A nanobody against an LppA-like lipoprotein

The target, an LppA-like lipoprotein: MSTPGPNDPLPVKARQDAQDWAQHMTEYMAQTAGVTLDPGSVEPFFSDCVGKHDEVREDGRYKLSYAVYSSAAREQHPEAVRKIRTMLEQQGFKIDGYREDIDGKVDTILDASQASSRYLVTVETTKGGLLAFSVRTPCLMPPTPTGAPH

The starting binder, a nanobody of 123 residues: QVQLVESGGGLVQAGGSLRLSCTASGRTPGIIAVAWFRQAPGKERDRVSAIYWSSGRTWYHDSVKGRFTISRDNAKNTVYLQMNSLKPEDTAVYYCAALDLSKGDDEEHYQYWGQGTQVTVSS

Folding the sequences together gives this model.
Amino acid sequence: MSTPGPNDPLPVKARQDAQDWAQHMTEYMAQTAGVTLDPGSVEPFFSDCVGKHDEVREDGRYKLSYAVYSSAAREQHPEAVRKIRTMLEQQGFKIDGYREDIDGKVDTILDASQASSRYLVTVETTKGGLLAFSVRTPCLMPPTPTGAPH
Amino acid sequence: QVQLVESGGGLVQAGGSLRLSCTASGRTPGIIAVAWFRQAPGKERDRVSAIYWSSGRTWYHDSVKGRFTISRDNAKNTVYLQMNSLKPEDTAVYYCAALDLSKGDDEEHYQYWGQGTQVTVSS
Repeated sequence: MSTPGPNDPLPVKARQDAQDWAQHMTEYMAQTAGVTLDPGSVEPFFSDCVGKHDEVREDGRYKLSYAVYSSAAREQHPEAVRKIRTMLEQQGFKIDGYREDIDGKVDTILDASQASSRYLVTVETTKGGLLAFSVRTPCLMPPTPTGAPH
Repeated sequence: QVQLVESGGGLVQAGGSLRLSCTASGRTPGIIAVAWFRQAPGKERDRVSAIYWSSGRTWYHDSVKGRFTISRDNAKNTVYLQMNSLKPEDTAVYYCAALDLSKGDDEEHYQYWGQGTQVTVSS
């Protein structure tokens, strides 16, 4: 275990562990909202960490973008997002953005972040009327592949 | 906020089997993973096995792979460690621990711990 500081190296997380976290988080949000996720809609995407000058390191660092969808009716989205917001606040997330539908003409959106990890969580109404749940990680380093865990 | 209770330890002959149980109560939806650790006298606490709650993905320390099996029963909020082909070097206090969502993701910090259950394997 290490305590983060301003000069700490990138957080270490195996790709599969980051994906497990995202899966758990999206399922927890859906359970809180009382909506069902479509397991066939899961979209994990690992990408390179691009620096401000488009540089890419070849040391295995990555970002994860993970999404999954629910076909819950659009009329349910404002209440779903309200329940999720309350749960995220209880879990210590900072709410970074929040909008509810107005008369069914404004898509819902909830953006939140976890300060300790810098993970971003979004719940939003899509153009097609689905409710999207997503997790985005900051740049992460995979663990050293040759070492045995202790 | 989460409480873990282990059971199932005891004395067993080498080659025998035990099943440990870890039951969680309280705010369990925040639990991402459950692990078993063990600590023998004079040694550091080592992670033996883990299971991720949502994915079901498992991990085993090389010293127990093929002999121990971790599993879960979601209806009972219980994780099991089936220990087969036990050896005297498996003798230790076994602890159940839970990784909590609120700790973030930049390291495996198990925040909640059971009180431990003794496993003694006689030769």

The site was a largely helical surface of the target, with an acidic patch at D17 and D20 and an aromatic and nonpolar stretch formed by W21, H24, M25 and Y28. The binder's CDR1 loop lay against that stretch, while CDR2 faced the acidic patch and target Q23, H24 and E27. CDR3 also met the nonpolar surface and reached target K13, Q114 and Y119.

Residues are numbered sequentially along each chain, not by an antibody scheme. Nothing was measured in a laboratory: all structures and outcomes were computed.

1. Applied to the starting binder, G30S was predicted to be beneficial for binding. This CDR1 glycine had only grazed target H24 and Y28, and serine added an equally faint contact with target Q91. The contacts hardly explained the gain, though replacing glycine may have steadied the loop. The mutation was carried forward.

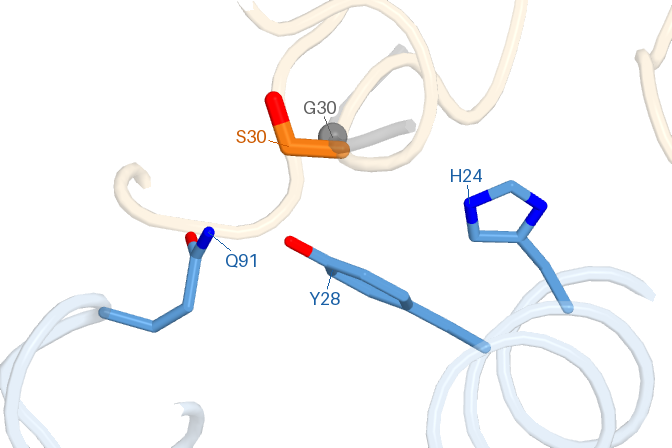
G30S beside target H24, Y28 and Q91, with the old side chain in gray, the new one in orange and target residues in blue. In every panel, a dashed line is a polar contact in that particular model; the discussion ignores those that don't recur across predictions.

2. Following I32S, the binder was expected to bind far more weakly than the best design so far. The CDR1 isoleucine had rested against target W21 and H24, whereas the serine variant could not be placed reliably on the target. A small polar side chain was probably a poor cover for these rings, and isoleucine stayed.

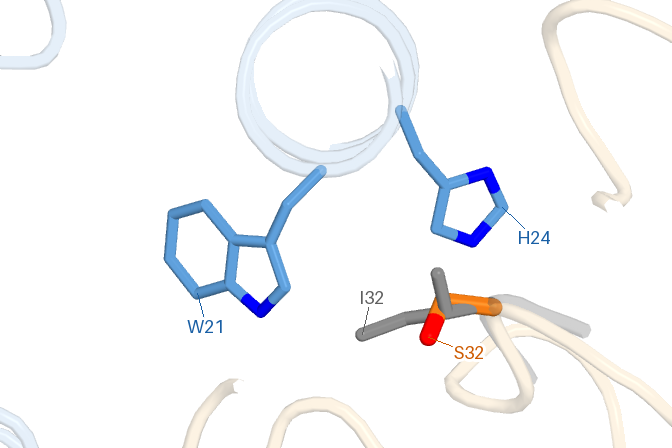
I32S with target W21 and H24.

3. Bearing S55G, the binder was predicted to bind much less strongly. The CDR2 serine had formed a hydrogen bond with target D20, and without it no dependable complex emerged. Loss of the hydroxyl, a looser backbone or both may have been responsible. Serine was retained.

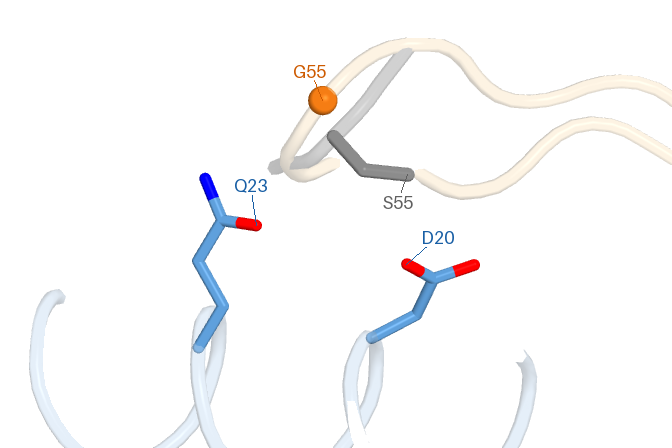
S55G with target D20 and Q23.

4. In comparison to the best design so far, the variant carrying L101T showed a loss of predicted affinity. The CDR3 leucine had lain against target W21, M25 and Y28. Threonine kept the backbone hydrogen bond to target Q114 and gained a hydrogen bond to target Q91, but no longer reached W21. Binder S30 and S102 also gained contacts, yet these additions apparently could not replace the lost nonpolar packing. The variant was set aside.

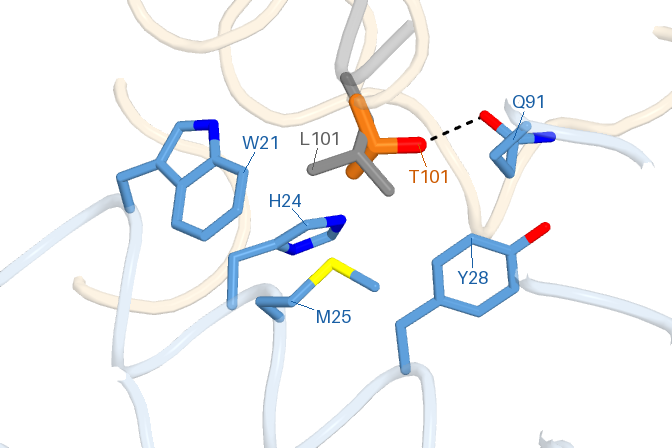
L101T among target W21, H24, M25, Y28 and Q91.

5. Applied together, S30E and Y52R were predicted to be highly detrimental to binding. Binder S30 had made only marginal contacts, while Y52 in CDR2 had hydrogen-bonded to target D17 and leaned on D20. Arginine might seem suited to those acids, but the variant had no convincing binding mode. Neither mutation could be blamed alone, and both were dropped.

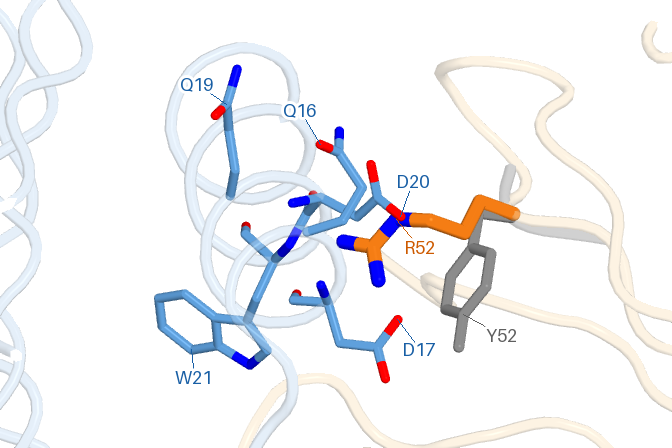
Y52R, laid onto the earlier design's pose, with target Q16, D17, Q19, D20 and W21.

6. Following I32L, the binder was expected to bind more strongly. Leucine covered target W21 and H24 as isoleucine had. In addition, binder L101 now met target H24, and binder S102 gained a backbone hydrogen bond to target Q114. Moving the side chain's branch point preserved its nonpolar character and may have let CDR3 settle more closely. The mutation was kept.

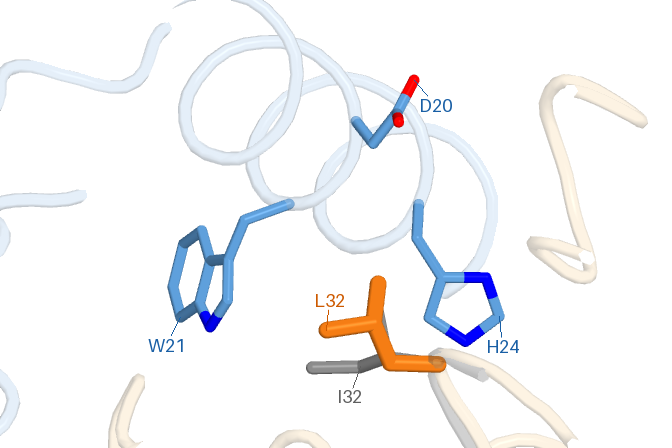
I32L with target D20, W21 and H24.

7. Bearing P29G and W53R, the binder was predicted to bind more strongly. In CDR1, glycine preserved the backbone hydrogen bond to target H24 but gave up proline's contact with target Y28. In CDR2, arginine only brushed target H24, against which tryptophan had packed. Binder W59 came to rest on target P149, while binder S54 lost a backbone hydrogen bond to target Q23. These changes, mostly losses, did not explain the gain or show which mutation produced it. Both were carried forward.

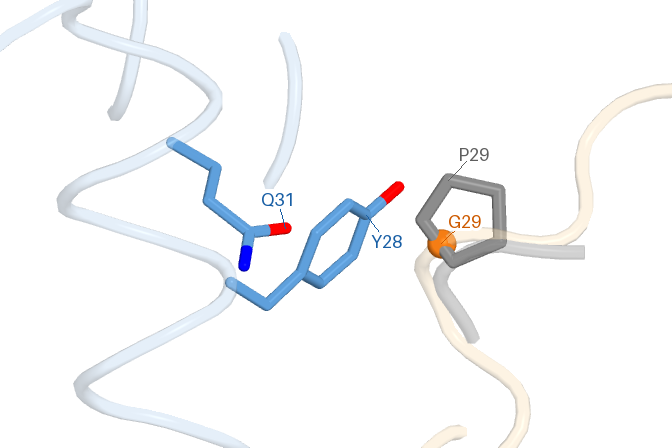
P29G with target Y28 and Q31.

8. Compared with the best design so far, the variant carrying L32I and Y52F showed a large loss of computed affinity. Isoleucine still met target W21 and H24. Phenylalanine lay against target D17 and D20 but lacked the hydroxyl for tyrosine's hydrogen bond to D17, and binder S30, W59 and L101 each lost some packing. A bare ring beside carboxylates was plausibly unfavorable, but L32I also undid an earlier gain, so the cost could not be apportioned. Neither mutation was kept.

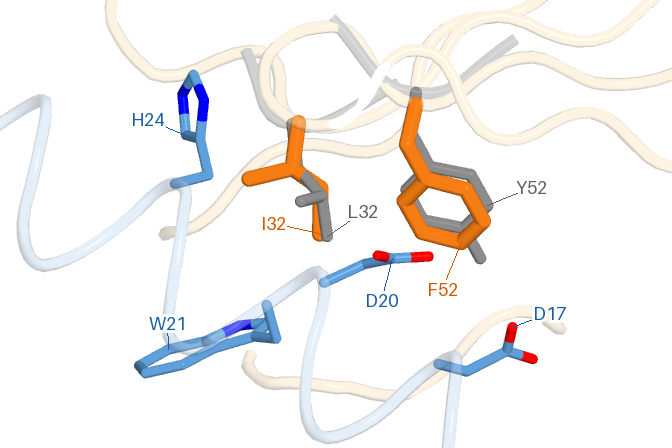
L32I and Y52F with target D17, D20, W21 and H24.

9. Applied to the best design so far, S54N was predicted to be strongly detrimental. Like the CDR2 serine, asparagine hydrogen-bonded to target H24 and E27, although its packing shifted from Q23 and H24 to H24 and E27. Binder S102 lost its backbone hydrogen bond to target Q114. Such modest changes only partly accounted for so large an effect; perhaps the longer side chain fitted poorly against the helix. Serine stayed.

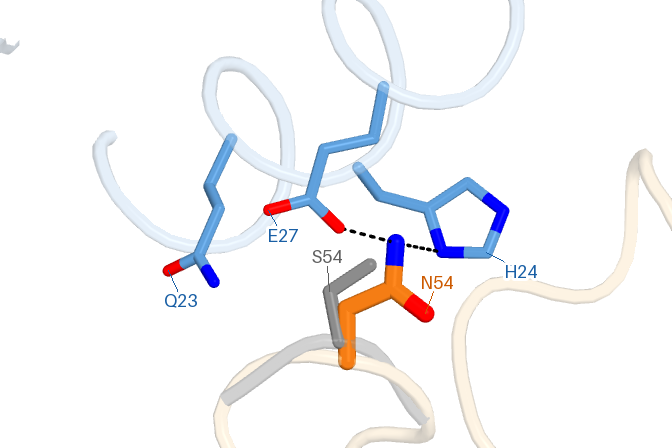
S54N with target Q23, H24 and E27.

10. Following S55K and G104K, the binder was expected to bind far more weakly. Binder S55 had hydrogen-bonded to target D20, and G104 in CDR3 had skimmed target W21, Q114 and S117. The variant's placement was too uncertain to assign new contacts. Either lysine may have been too long for a position previously held by a small residue, and both were discarded.

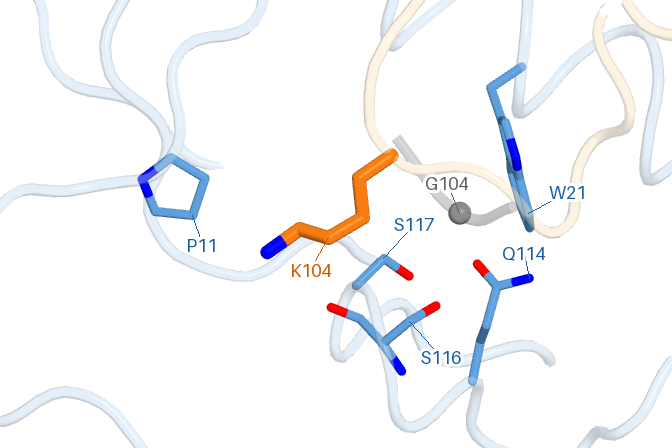
G104K, laid onto the earlier design's pose, with target P11, W21, Q114, S116 and S117.

11. Bearing L101F, the binder was predicted to bind much less strongly. Phenylalanine retained leucine's contacts with target W21, H24, M25, Y28 and Q114 and extended to Q91 and F93, while binder S30 lost its packing against target Y28. The wider reach may have reflected crowding. Together with the threonine variant, this suggested a pocket matched to the size and shape of leucine, which was retained.

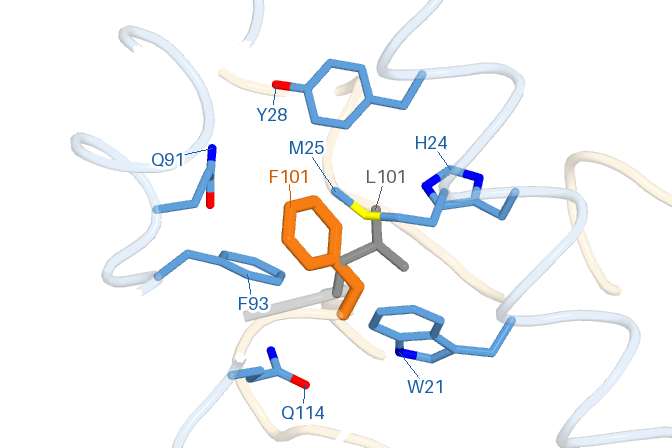
L101F among target W21, H24, M25, Y28, Q91, F93 and Q114.

12. In comparison to the best design so far, the variant carrying G29P and S30N showed a loss of modelled affinity. Proline regained its contact with target Y28, and asparagine exchanged serine's packing on that ring for hydrogen bonds to target Y28 and Q91. The backbone hydrogen bond between binder S54 and target Q23 also returned. These added contacts left the loss unexplained, and neither mutation was adopted.

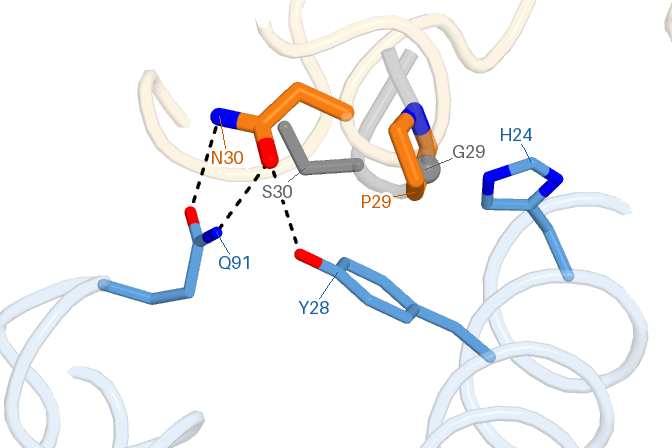
G29P and S30N with target H24, Y28 and Q91.

13. Applied together, L32R and S54Y were predicted to be severely detrimental to binding, and no trustworthy complex was obtained. Arginine put a charge where leucine had covered target W21 and H24. Tyrosine put a large ring where serine had hydrogen-bonded to target H24 and E27. Either could have disrupted the fit, given the earlier sensitivity of both positions, and the pair was dropped.

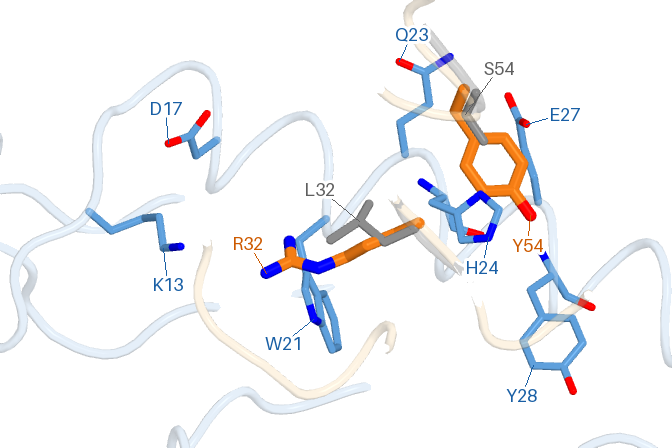
L32R and S54Y, laid onto the earlier design's pose, with target K13, D17, W21, Q23, H24, E27 and Y28.

14. Following R57G, the binder was expected to bind far more weakly. The CDR2 arginine had lain along target Q16 and formed salt bridges with target D17 and D20. Glycine could supply neither its reach nor its charge, which probably explained why the variant found no well-defined position on the target. Arginine stayed.

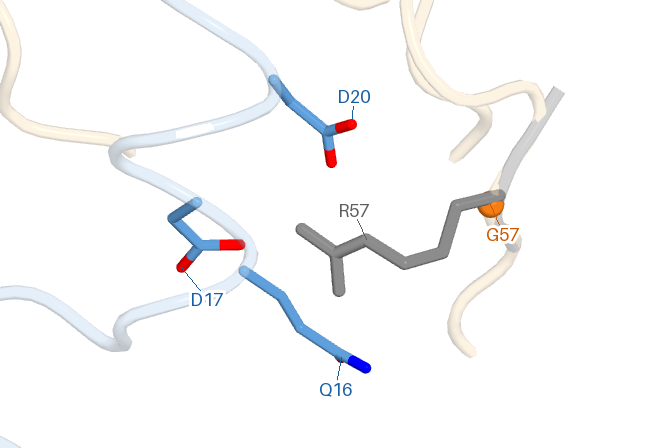
R57G, laid onto the earlier design's pose, with target Q16, D17 and D20.

15. Bearing R27T, the binder was predicted to bind with about unchanged strength. The CDR1 arginine had scarcely reached target Q90, and threonine made no lasting contact. Binder S54 regained its backbone hydrogen bond to target Q23, while binder W59 and S102 lost their contacts with target P149 and Q114, respectively. The position appeared peripheral, and the mutation was not carried forward.

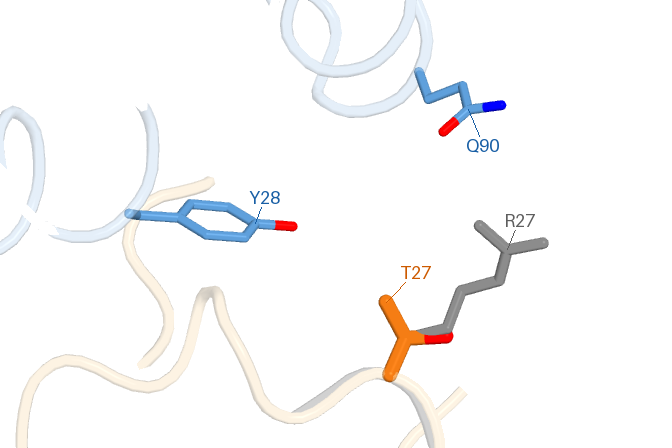
R27T with target Y28 and Q90.

The best design overall was variant 7, which carried P29G, G30S, I32L and W53R. Its interface was modelled with confidence, and it was predicted to bind far better than the starting binder.

Its sequence: QVQLVESGGGLVQAGGSLRLSCTASGRTGSILAVAWFRQAPGKERDRVSAIYRSSGRTWYHDSVKGRFTISRDNAKNTVYLQMNSLKPEDTAVYYCAALDLSKGDDEEHYQYWGQGTQVTVSS

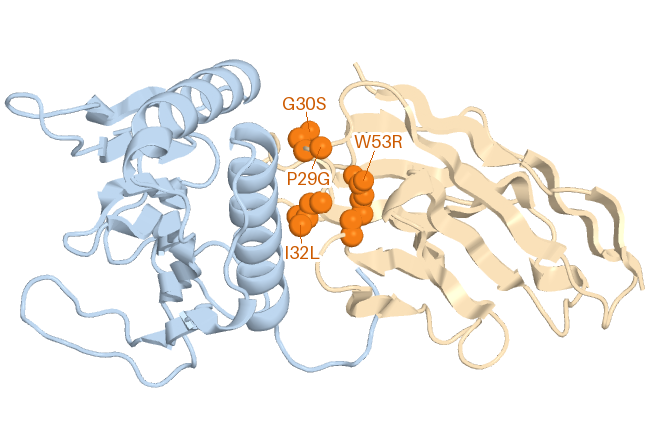
The whole final complex, with the target in pale blue, the binder in pale orange and the side chains that differ from the start as orange spheres.

Against the target's aromatic and nonpolar stretch, the predictions favored medium-sized aliphatic side chains, with leucine the best of those tried at binder positions 32 and 101. Against target D17, D20 and E27, they favored the hydroxyls of binder Y52, S54 and S55 and the positive charge of R57. Binder S30 was preferred to glycine, while G29 and R53 were supported only as a pair. Backbone hydrogen bonds from CDR1 to target H24 and from CDR3 to target Q114 also lined the modelled interface, as did the contacts of binder D105 with target K13 and Y119, though their importance was not tested directly.

The predictions argued against a small polar residue at binder position 32 or 101, phenylalanine at 101, even a modest enlargement at 54, and glycine at 55 or 57. Throughout, a close fit of size and chemistry appeared to matter more than additional contacts.